The target was adenosylcobinamide kinase from Thermoactinomycetaceae.

Target sequence: MRLVLVTGGVRSGKSAFAETLCRQRGEEVIYLATCEPADAEMKARIANHQLRRPADWEVLEEPHHLAGALAGIPAEKMILLDSITAWVSNRLERHGGESGQKNAIGRIIEEAGEWLALLKTRNAIVVTDEVGLGGVAMHPVTRQFQDALGTVNQMVAEQADEVWMVISGIPWKVKG

Starting minibinder sequence: RSEQEEFAEALDTDPDAVVDGMYAIVGRTFPKEARRAASDEESRRRYREFYSSLSEPQKARLREAIREFNAQ

Structure prediction before any mutation:
């Protein structure tokens, strides 16, 4: 079992690189998508992303409850989680709007700990963004979002067997 | 000139400056891993070999990415 984290800036080629790793290392891949298909523009982006993947990869869309989704995936399947960035954005919006701001990051960290405990026992490739390498594609970057994303990225990297950073289309293995 | 400007110019001539720039980028997200690797000669050698294996256009793109990171 091998947990791999792929990070980089927006449009760095990190998703394509992660897909290449999945094709090289796994025979049956579950594409676990965290972007919400909430509007026509987002749905078009998801559809275009799906056209890049091999047709035989199963797609599971779960914007929020990653631990529950992971628990339902057969142990023999490789997981491509795309992305931590979108997941953090989804959770921050949910927690920020429902309970105020004081403990939003703390709740996100707790939730990340839950799915990470499942994910680290799997054969998985996880995609995230590095905020300082070209911005984030989802929403305007806030300090709260940067703190949450940075913390979750560090949590995953600590458990990962490999960490790859993609800079201007150049993948560099920084751990493993 | 400032230390920032000296570092940016060193990227053109000194592979170790590039390796240092890579550790700075990695350290933003993974500070413990970057600190451990930066003091480990085997890790530094791997980074030098990685950089030396790149084409000149790739080297130029990496150097520019490091400059942009440091300018923020």
């Amino acid at each position: 079992m091998r947990l791999v984290l792929v990070t980089g800036g927006v449009r760095s080629g990190k998703s394509a690189f992660a897909e290449t790793l999945c094709r090289q290392r796994g025979e049956e891949v579950i594409y676990l998508a965290t972007c919400e298909p909430a509007d026509a523009e987002m749905k078009a982006r998801i559809a275009n992303h799906q056209l890049r993947r091999p047709a035989d990869w199963e797609v599971l869309e779960e914007p929020h409850h990653l631990a529950g989704a992971l628990a339902g995936i057969p142990a023999e399947k490789m997981i491509l989680l795309d992305s931590i960035t979108a997941w953090v954005s989804n959770r921050l919006e949910r927690h920020g709007g429902e309970s105020g701001q004081k403990n939003a990051i703390g709740r996100i960290i707790e939730e990340a700990g839950e799915w990470l405990a499942l994910l680290k026992t799997r054969n998985a490739i996880v995609v995230t963004d590095e905020v300082g390498l070209g911005g984030v594609a989802m929403h305007p970057v806030t300090r709260q979002f940067q703190d949450a994303l940075g913390t979750v990225n560090q949590m995953v990297a600590e458990q990962a067997d490999e960490v790859w950073m993609v800079i201007s289309g150049i993948p560099w293995k920084v751990k493993g | 000139r400032s230390e920032q400007e000296e570092f940016a110019e060193a990227l053109d001539t000194d592979p170790d400056a590039v390796v240092d720039g890579m550790y700075a980028i990695v350290g933003r997200t993974f500070p413990k891993e970057a600190r451990r690797a930066a003091s480990d000669e085997e890790s530094r050698r791997r980074y030098r070999e990685f950089y030396s294996s790149l084409s000149e256009p790739q080297k130029a793109r990496l150097r520019e990415a490091i400059r942009e990171f440091n300018a923020q």

All structures and binding outcomes here are computed predictions, not measurements.

The first round changed the binder's arginine 61 to asparagine, and the modelled interaction got weaker. From helix 5, Arg61 had rested against the target's Ser168 and hydrogen bonded to its backbone. Asparagine may have been too short to reach that loop, but the variant could not be placed reliably on the target, so its contacts were unknown. The starting design remained the current lead.

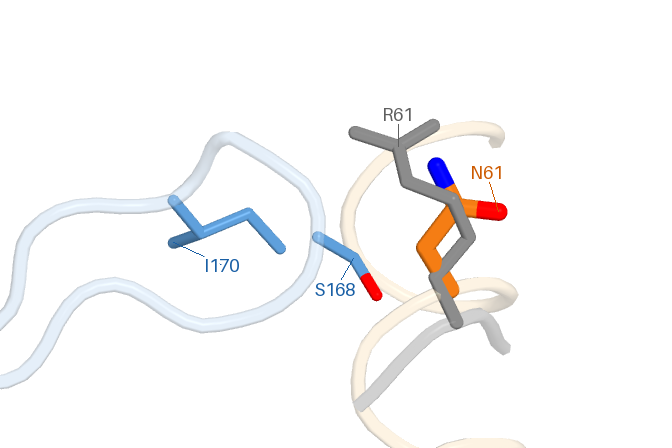
Binder arginine 61 (gray) to asparagine (orange), with the target's Ser168 and Ile170 in blue. These views use one predicted model apiece and draw its polar contacts as dashes; the text follows the consensus of the predictions, so the two can differ.

Next, in helix 2, came methionine 22 to glutamate, which left computed binding about where it was. Both side chains lay against the target's Trp172, perhaps because the carbon stem of glutamate could stand in for methionine. Elsewhere, the binder's Tyr23 gained a hydrogen bond to that tryptophan, while its Phe50 lost touch with the target's Pro171. Methionine stayed.

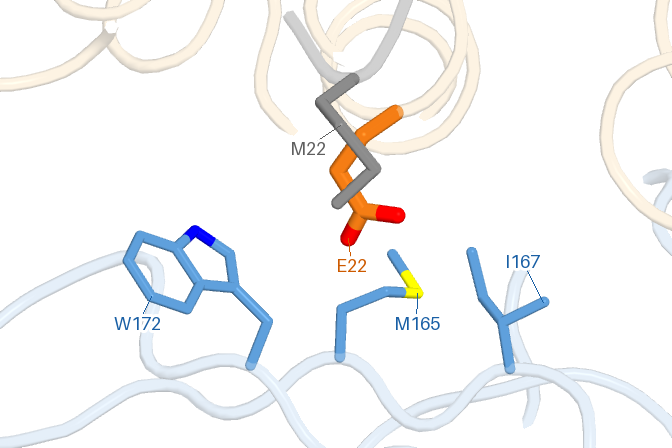
Methionine 22 to glutamate, beside the target's Met165, Ile167 and Trp172.

Changing phenylalanine 50 to isoleucine, in helix 4, made little difference to the calculation. The ring had covered the target's Ile170, Pro171 and Trp172, whereas isoleucine only grazed Ile170. New contacts may have offset the loss, as the binder's Phe30 met the target's Met165 and its Glu33 met the target's Val174. The substitution was not kept.

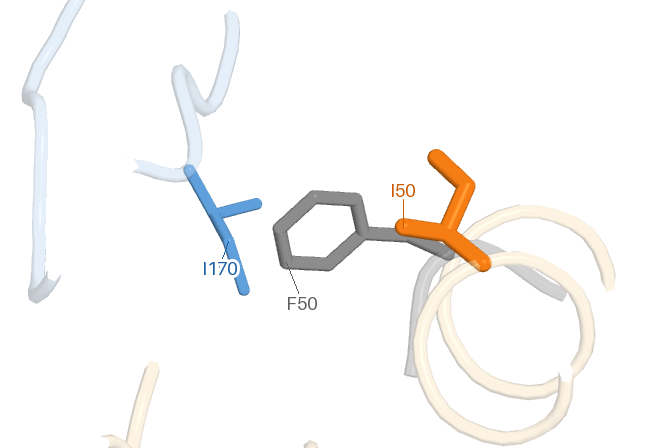
Phenylalanine 50 to isoleucine near the target's Ile170, with the old binder laid onto the new pose.

Round four took tyrosine 47 to phenylalanine in the same helix, and the modelled interface was neither better nor worse. Either ring leaned on the target's Trp172, although the binder's Phe50 again let go of the target's Pro171. The tyrosine hydroxyl seemed to add little at this stage, and the current lead was unchanged.

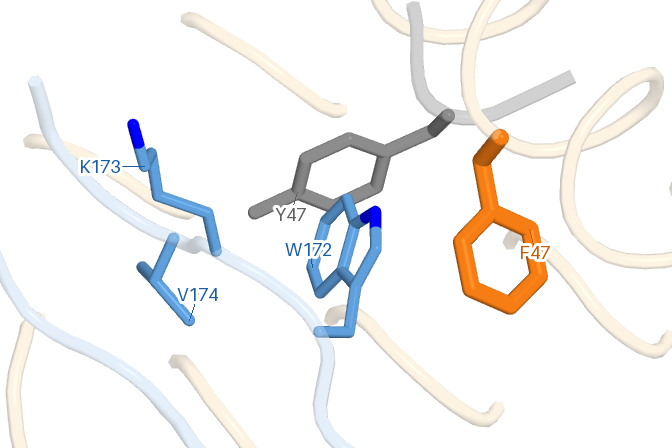
Tyrosine 47 to phenylalanine, with the target's Trp172, Lys173 and Val174.

In the loop after helix 2, the substitution of phenylalanine 30 to asparagine was disfavored by the calculation. Phe30 had sat against the target's Ala157 and Val163, a nonpolar patch formed by a helix and a strand. A small polar amide would plausibly cover that patch poorly, though the variant gave no dependable bound structure in which to check. Phe30 was retained.

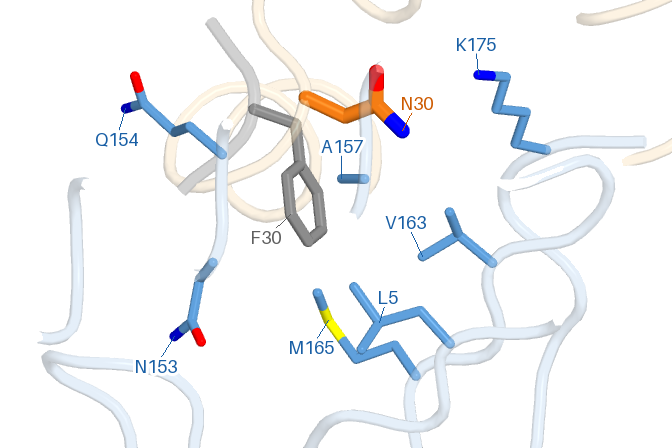
Phenylalanine 30 to asparagine, among target residues including Leu5, Ala157, Val163 and Met165.

Round six changed tyrosine 23 to isoleucine in helix 2, and computed binding went up. Neither residue made lasting contact with the target, so direct contacts did not explain the gain. The binder's Lys32 did form a salt bridge with the target's Glu158, and the target's Met165 now touched the binder's Phe30 instead of its Val26. Isoleucine may have acted indirectly, by altering how the helix settled. This design became the current lead.

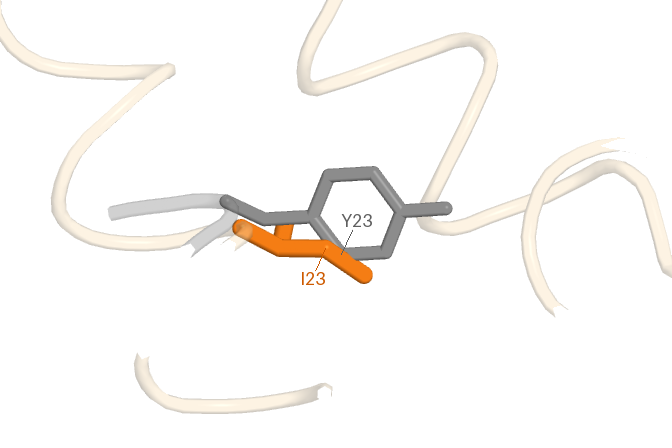
Tyrosine 23 to isoleucine, with no target residue close enough to be drawn.

On that background, changing tyrosine 47 to arginine gave what was expected to be a weaker binder. Tyr47 had only brushed the target's Trp172 and Val174, while arginine lay against Trp172 and hydrogen bonded to the backbone of the target's Lys173. Those closer contacts did not account for the result. Since phenylalanine had been tolerated here, one possibility was the cost of drawing a charged group out of water beside nonpolar residues. Tyrosine stayed.

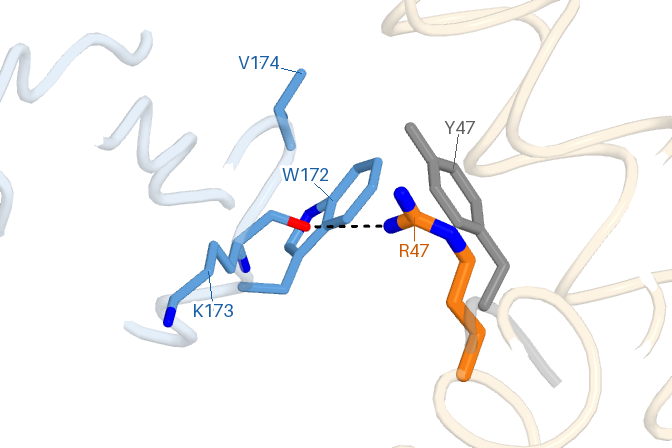
Tyrosine 47 to arginine, alongside the target's Trp172, Lys173 and Val174.

The next substitution, glutamate 33 to leucine in helix 3, improved the modelled interface. Glutamate had touched the target's Lys175 without forming a salt bridge. Leucine kept that contact and added the neighboring Val174, a natural partner for a hydrocarbon side chain. The binder's Phe30 also reached the target's Asn153, and its Tyr47 hydrogen bonded to the backbone of Val174. Binder Arg36 replaced Lys32 in the salt bridge to the target's Glu158, while Phe50 slipped off the target's Pro171. The benefit may have come from this wider adjustment, and Leu33 was carried forward.

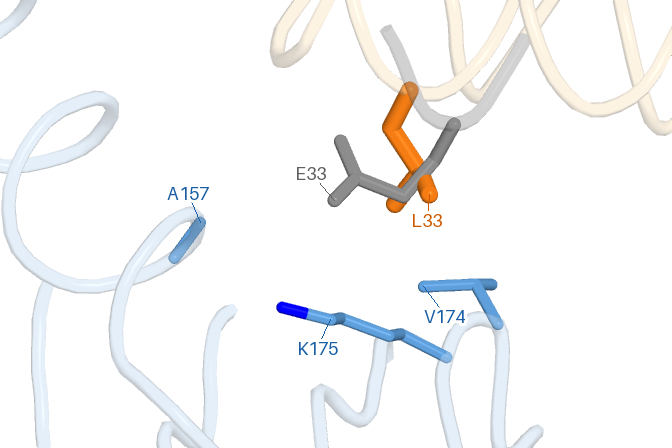
Glutamate 33 to leucine, with the target's Ala157, Val174 and Lys175.

Back in helix 2, round nine changed valine 26 to leucine. The modelled interaction got stronger. Valine had contacted the target's Met165, Trp172 and Val174, and leucine kept the tryptophan and valine, so the gain was not a matter of more partners. Leucine is longer and better suited to a helix, and may have seated the binder more comfortably. The binder's Phe50 and Leu62 regained the target's Pro171 and Ile167, respectively, although its Leu33 left the target's Val174 and its Arg36 lost the salt bridge. Leu26 joined the current lead.

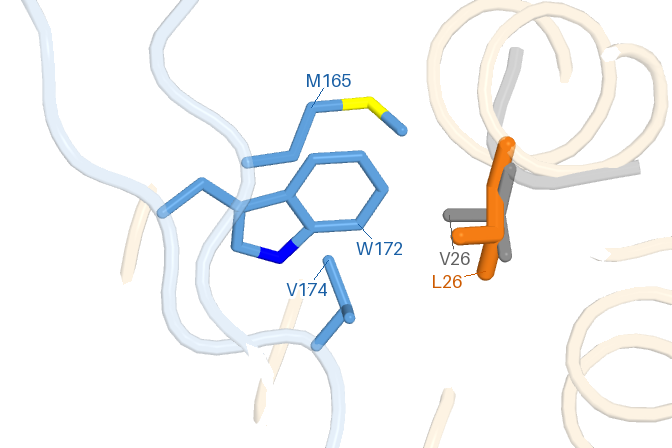
Valine 26 to leucine, facing the target's Met165, Trp172 and Val174.

At the same position, leucine 26 to phenylalanine sent computed binding down. The ring held on to the target's Trp172 and Val174 and added Met165, and the binder's Arg36 paired with the target's Glu158 again. Nothing in those contacts explained the decline, but a large, rigid ring may have fitted the space awkwardly. The substitution was dropped.

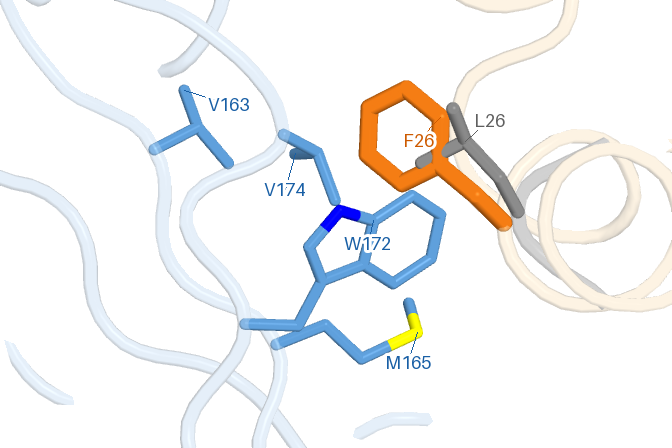
Leucine 26 to phenylalanine, with the target's Val163, Met165, Trp172 and Val174.

With leucine 26 to methionine, the modelled interaction held roughly steady. Methionine touched the target's Met165, Trp172 and Val174, just as phenylalanine had. That the same partners gave different outcomes suggested that shape mattered, with a flexible chain of about leucine's size being easier to accommodate than a ring. The current lead kept leucine.

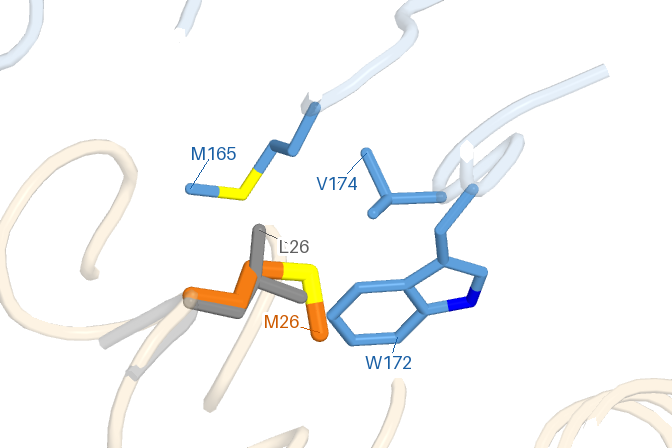
Leucine 26 to methionine, next to the target's Met165, Trp172 and Val174.

Round twelve combined threonine 29 to glycine with arginine 61 to methionine, and the pair was favored by the calculation. At the end of helix 2, Thr29 had skimmed the target's Glu130, Gln154 and Met165, and glycine stayed in faint contact with Glu130 and Gln154. In helix 5, Met61 rested on the target's Ser168 in place of arginine's hydrogen bond to that backbone. The binder's Phe30 traded the target's Val163 for Gln154, and its Arg36 recovered the salt bridge to Glu158. Glycine may have loosened the turn before Phe30, and methionine may have offered reach that asparagine lacked, but neither was tested alone. Both were kept.

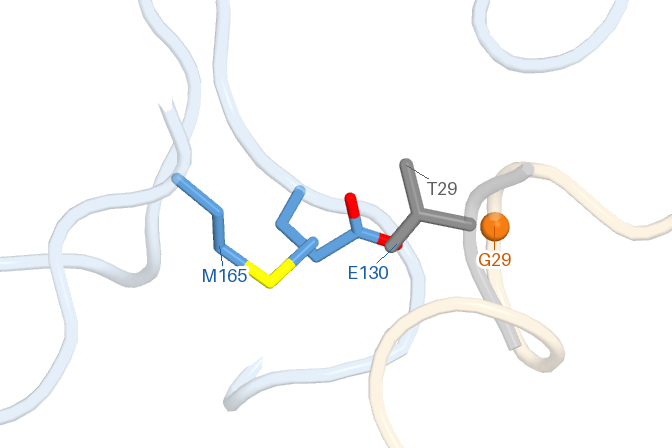
Threonine 29 to glycine, near the target's Glu130 and Met165.

Changing glutamine 58 to glutamate in helix 5 had no clear effect on computed binding. These side chains have nearly the same shape, and both lay against the target's Ile170, so the contact appeared indifferent to the added charge. Glutamine remained.

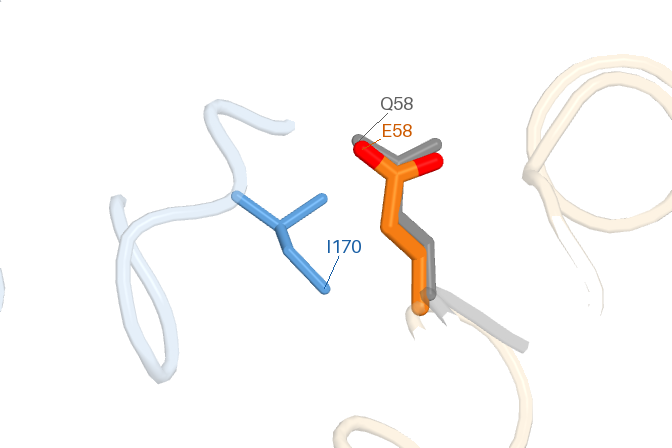
Glutamine 58 to glutamate, beside the target's Ile170.

Round fourteen turned leucine 26 to valine, and the modelled interface deteriorated. Valine still reached the target's Trp172 and Val174, but farther away the binder's Leu54 lost the target's Ile170 and its Leu62 lost the target's Ile167. This agreed with round nine and suggested that position 26 influenced how the rest of the binder sat. Leucine was retained.

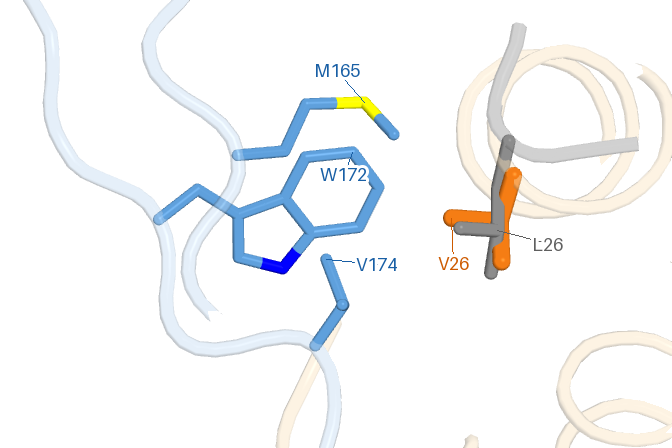
Leucine 26 to valine, with the target's Met165, Trp172 and Val174.

In helix 5, leucine 62 to phenylalanine was expected to bind about as well as the current lead. Leucine had contacted the target's Ile167, and the ring extended to Ile170 and Trp172 as well. Meanwhile the binder's Leu26 lost its contact with that tryptophan, so the gains and the loss may have cancelled. The substitution was not adopted.

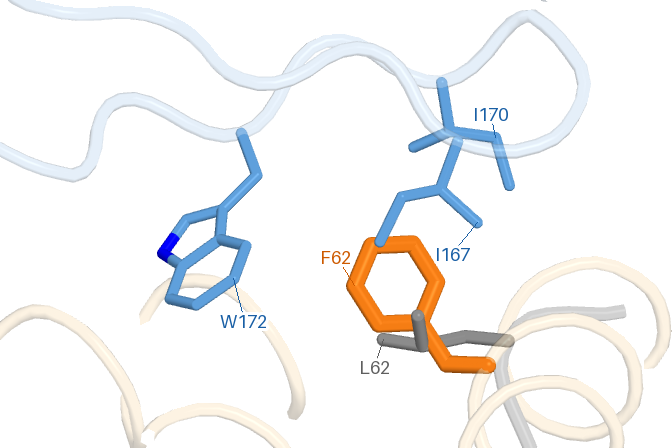
Leucine 62 to phenylalanine, among the target's Ile167, Ile170 and Trp172.

The best design overall was the one from round twelve, carrying Ile23, Leu26, Gly29, Leu33 and Met61. It was predicted to be a far stronger binder than the start, and its interface was modelled with confidence.

Final sequence: RSEQEEFAEALDTDPDAVVDGMIAILGRGFPKLARRAASDEESRRRYREFYSSLSEPQKAMLREAIREFNAQ

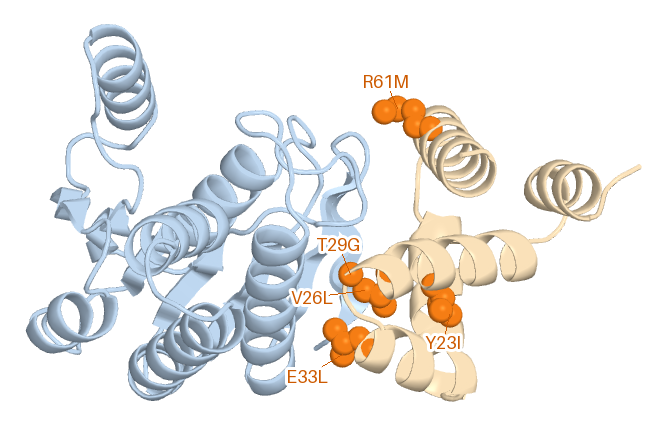
The whole final complex, with the target in pale blue, the binder in pale orange and the side chains that differ from the start as orange spheres.

For this target, the predictions favored well-fitted nonpolar cover for the strands running from Val163 to Val174. The binder's Met22, Leu26, Tyr47 and Phe50 gathered around the target's Trp172. Its Ile25 and Leu62 met the target's Ile167, and its Phe50, Leu54 and Gln58 met the target's Ile170. Binder Phe30 lay among the target's Leu5, Thr7, Asn153, Gln154, Ala157 and Met165, with Leu33 now on the target's Val163. Polar links ran from the binder's Arg36 to the target's Glu158, and from its Arg28 and Tyr47 to the target backbone at Gly132 and Val174, respectively.

On the binder, the calculation preferred phenylalanine at 30, leucine or methionine at 26, an aromatic ring at 47, leucine at 33 and, away from direct contact, isoleucine at 23. It also favored glycine at 29 together with methionine at 61. Positions 22, 50, 58 and 62 each tolerated the alternative tried. The predicted choices to avoid were asparagine at 30 or 61, arginine at 47, and valine or phenylalanine at 26, where the shape of the side chain seemed to matter more than how many target residues it touched.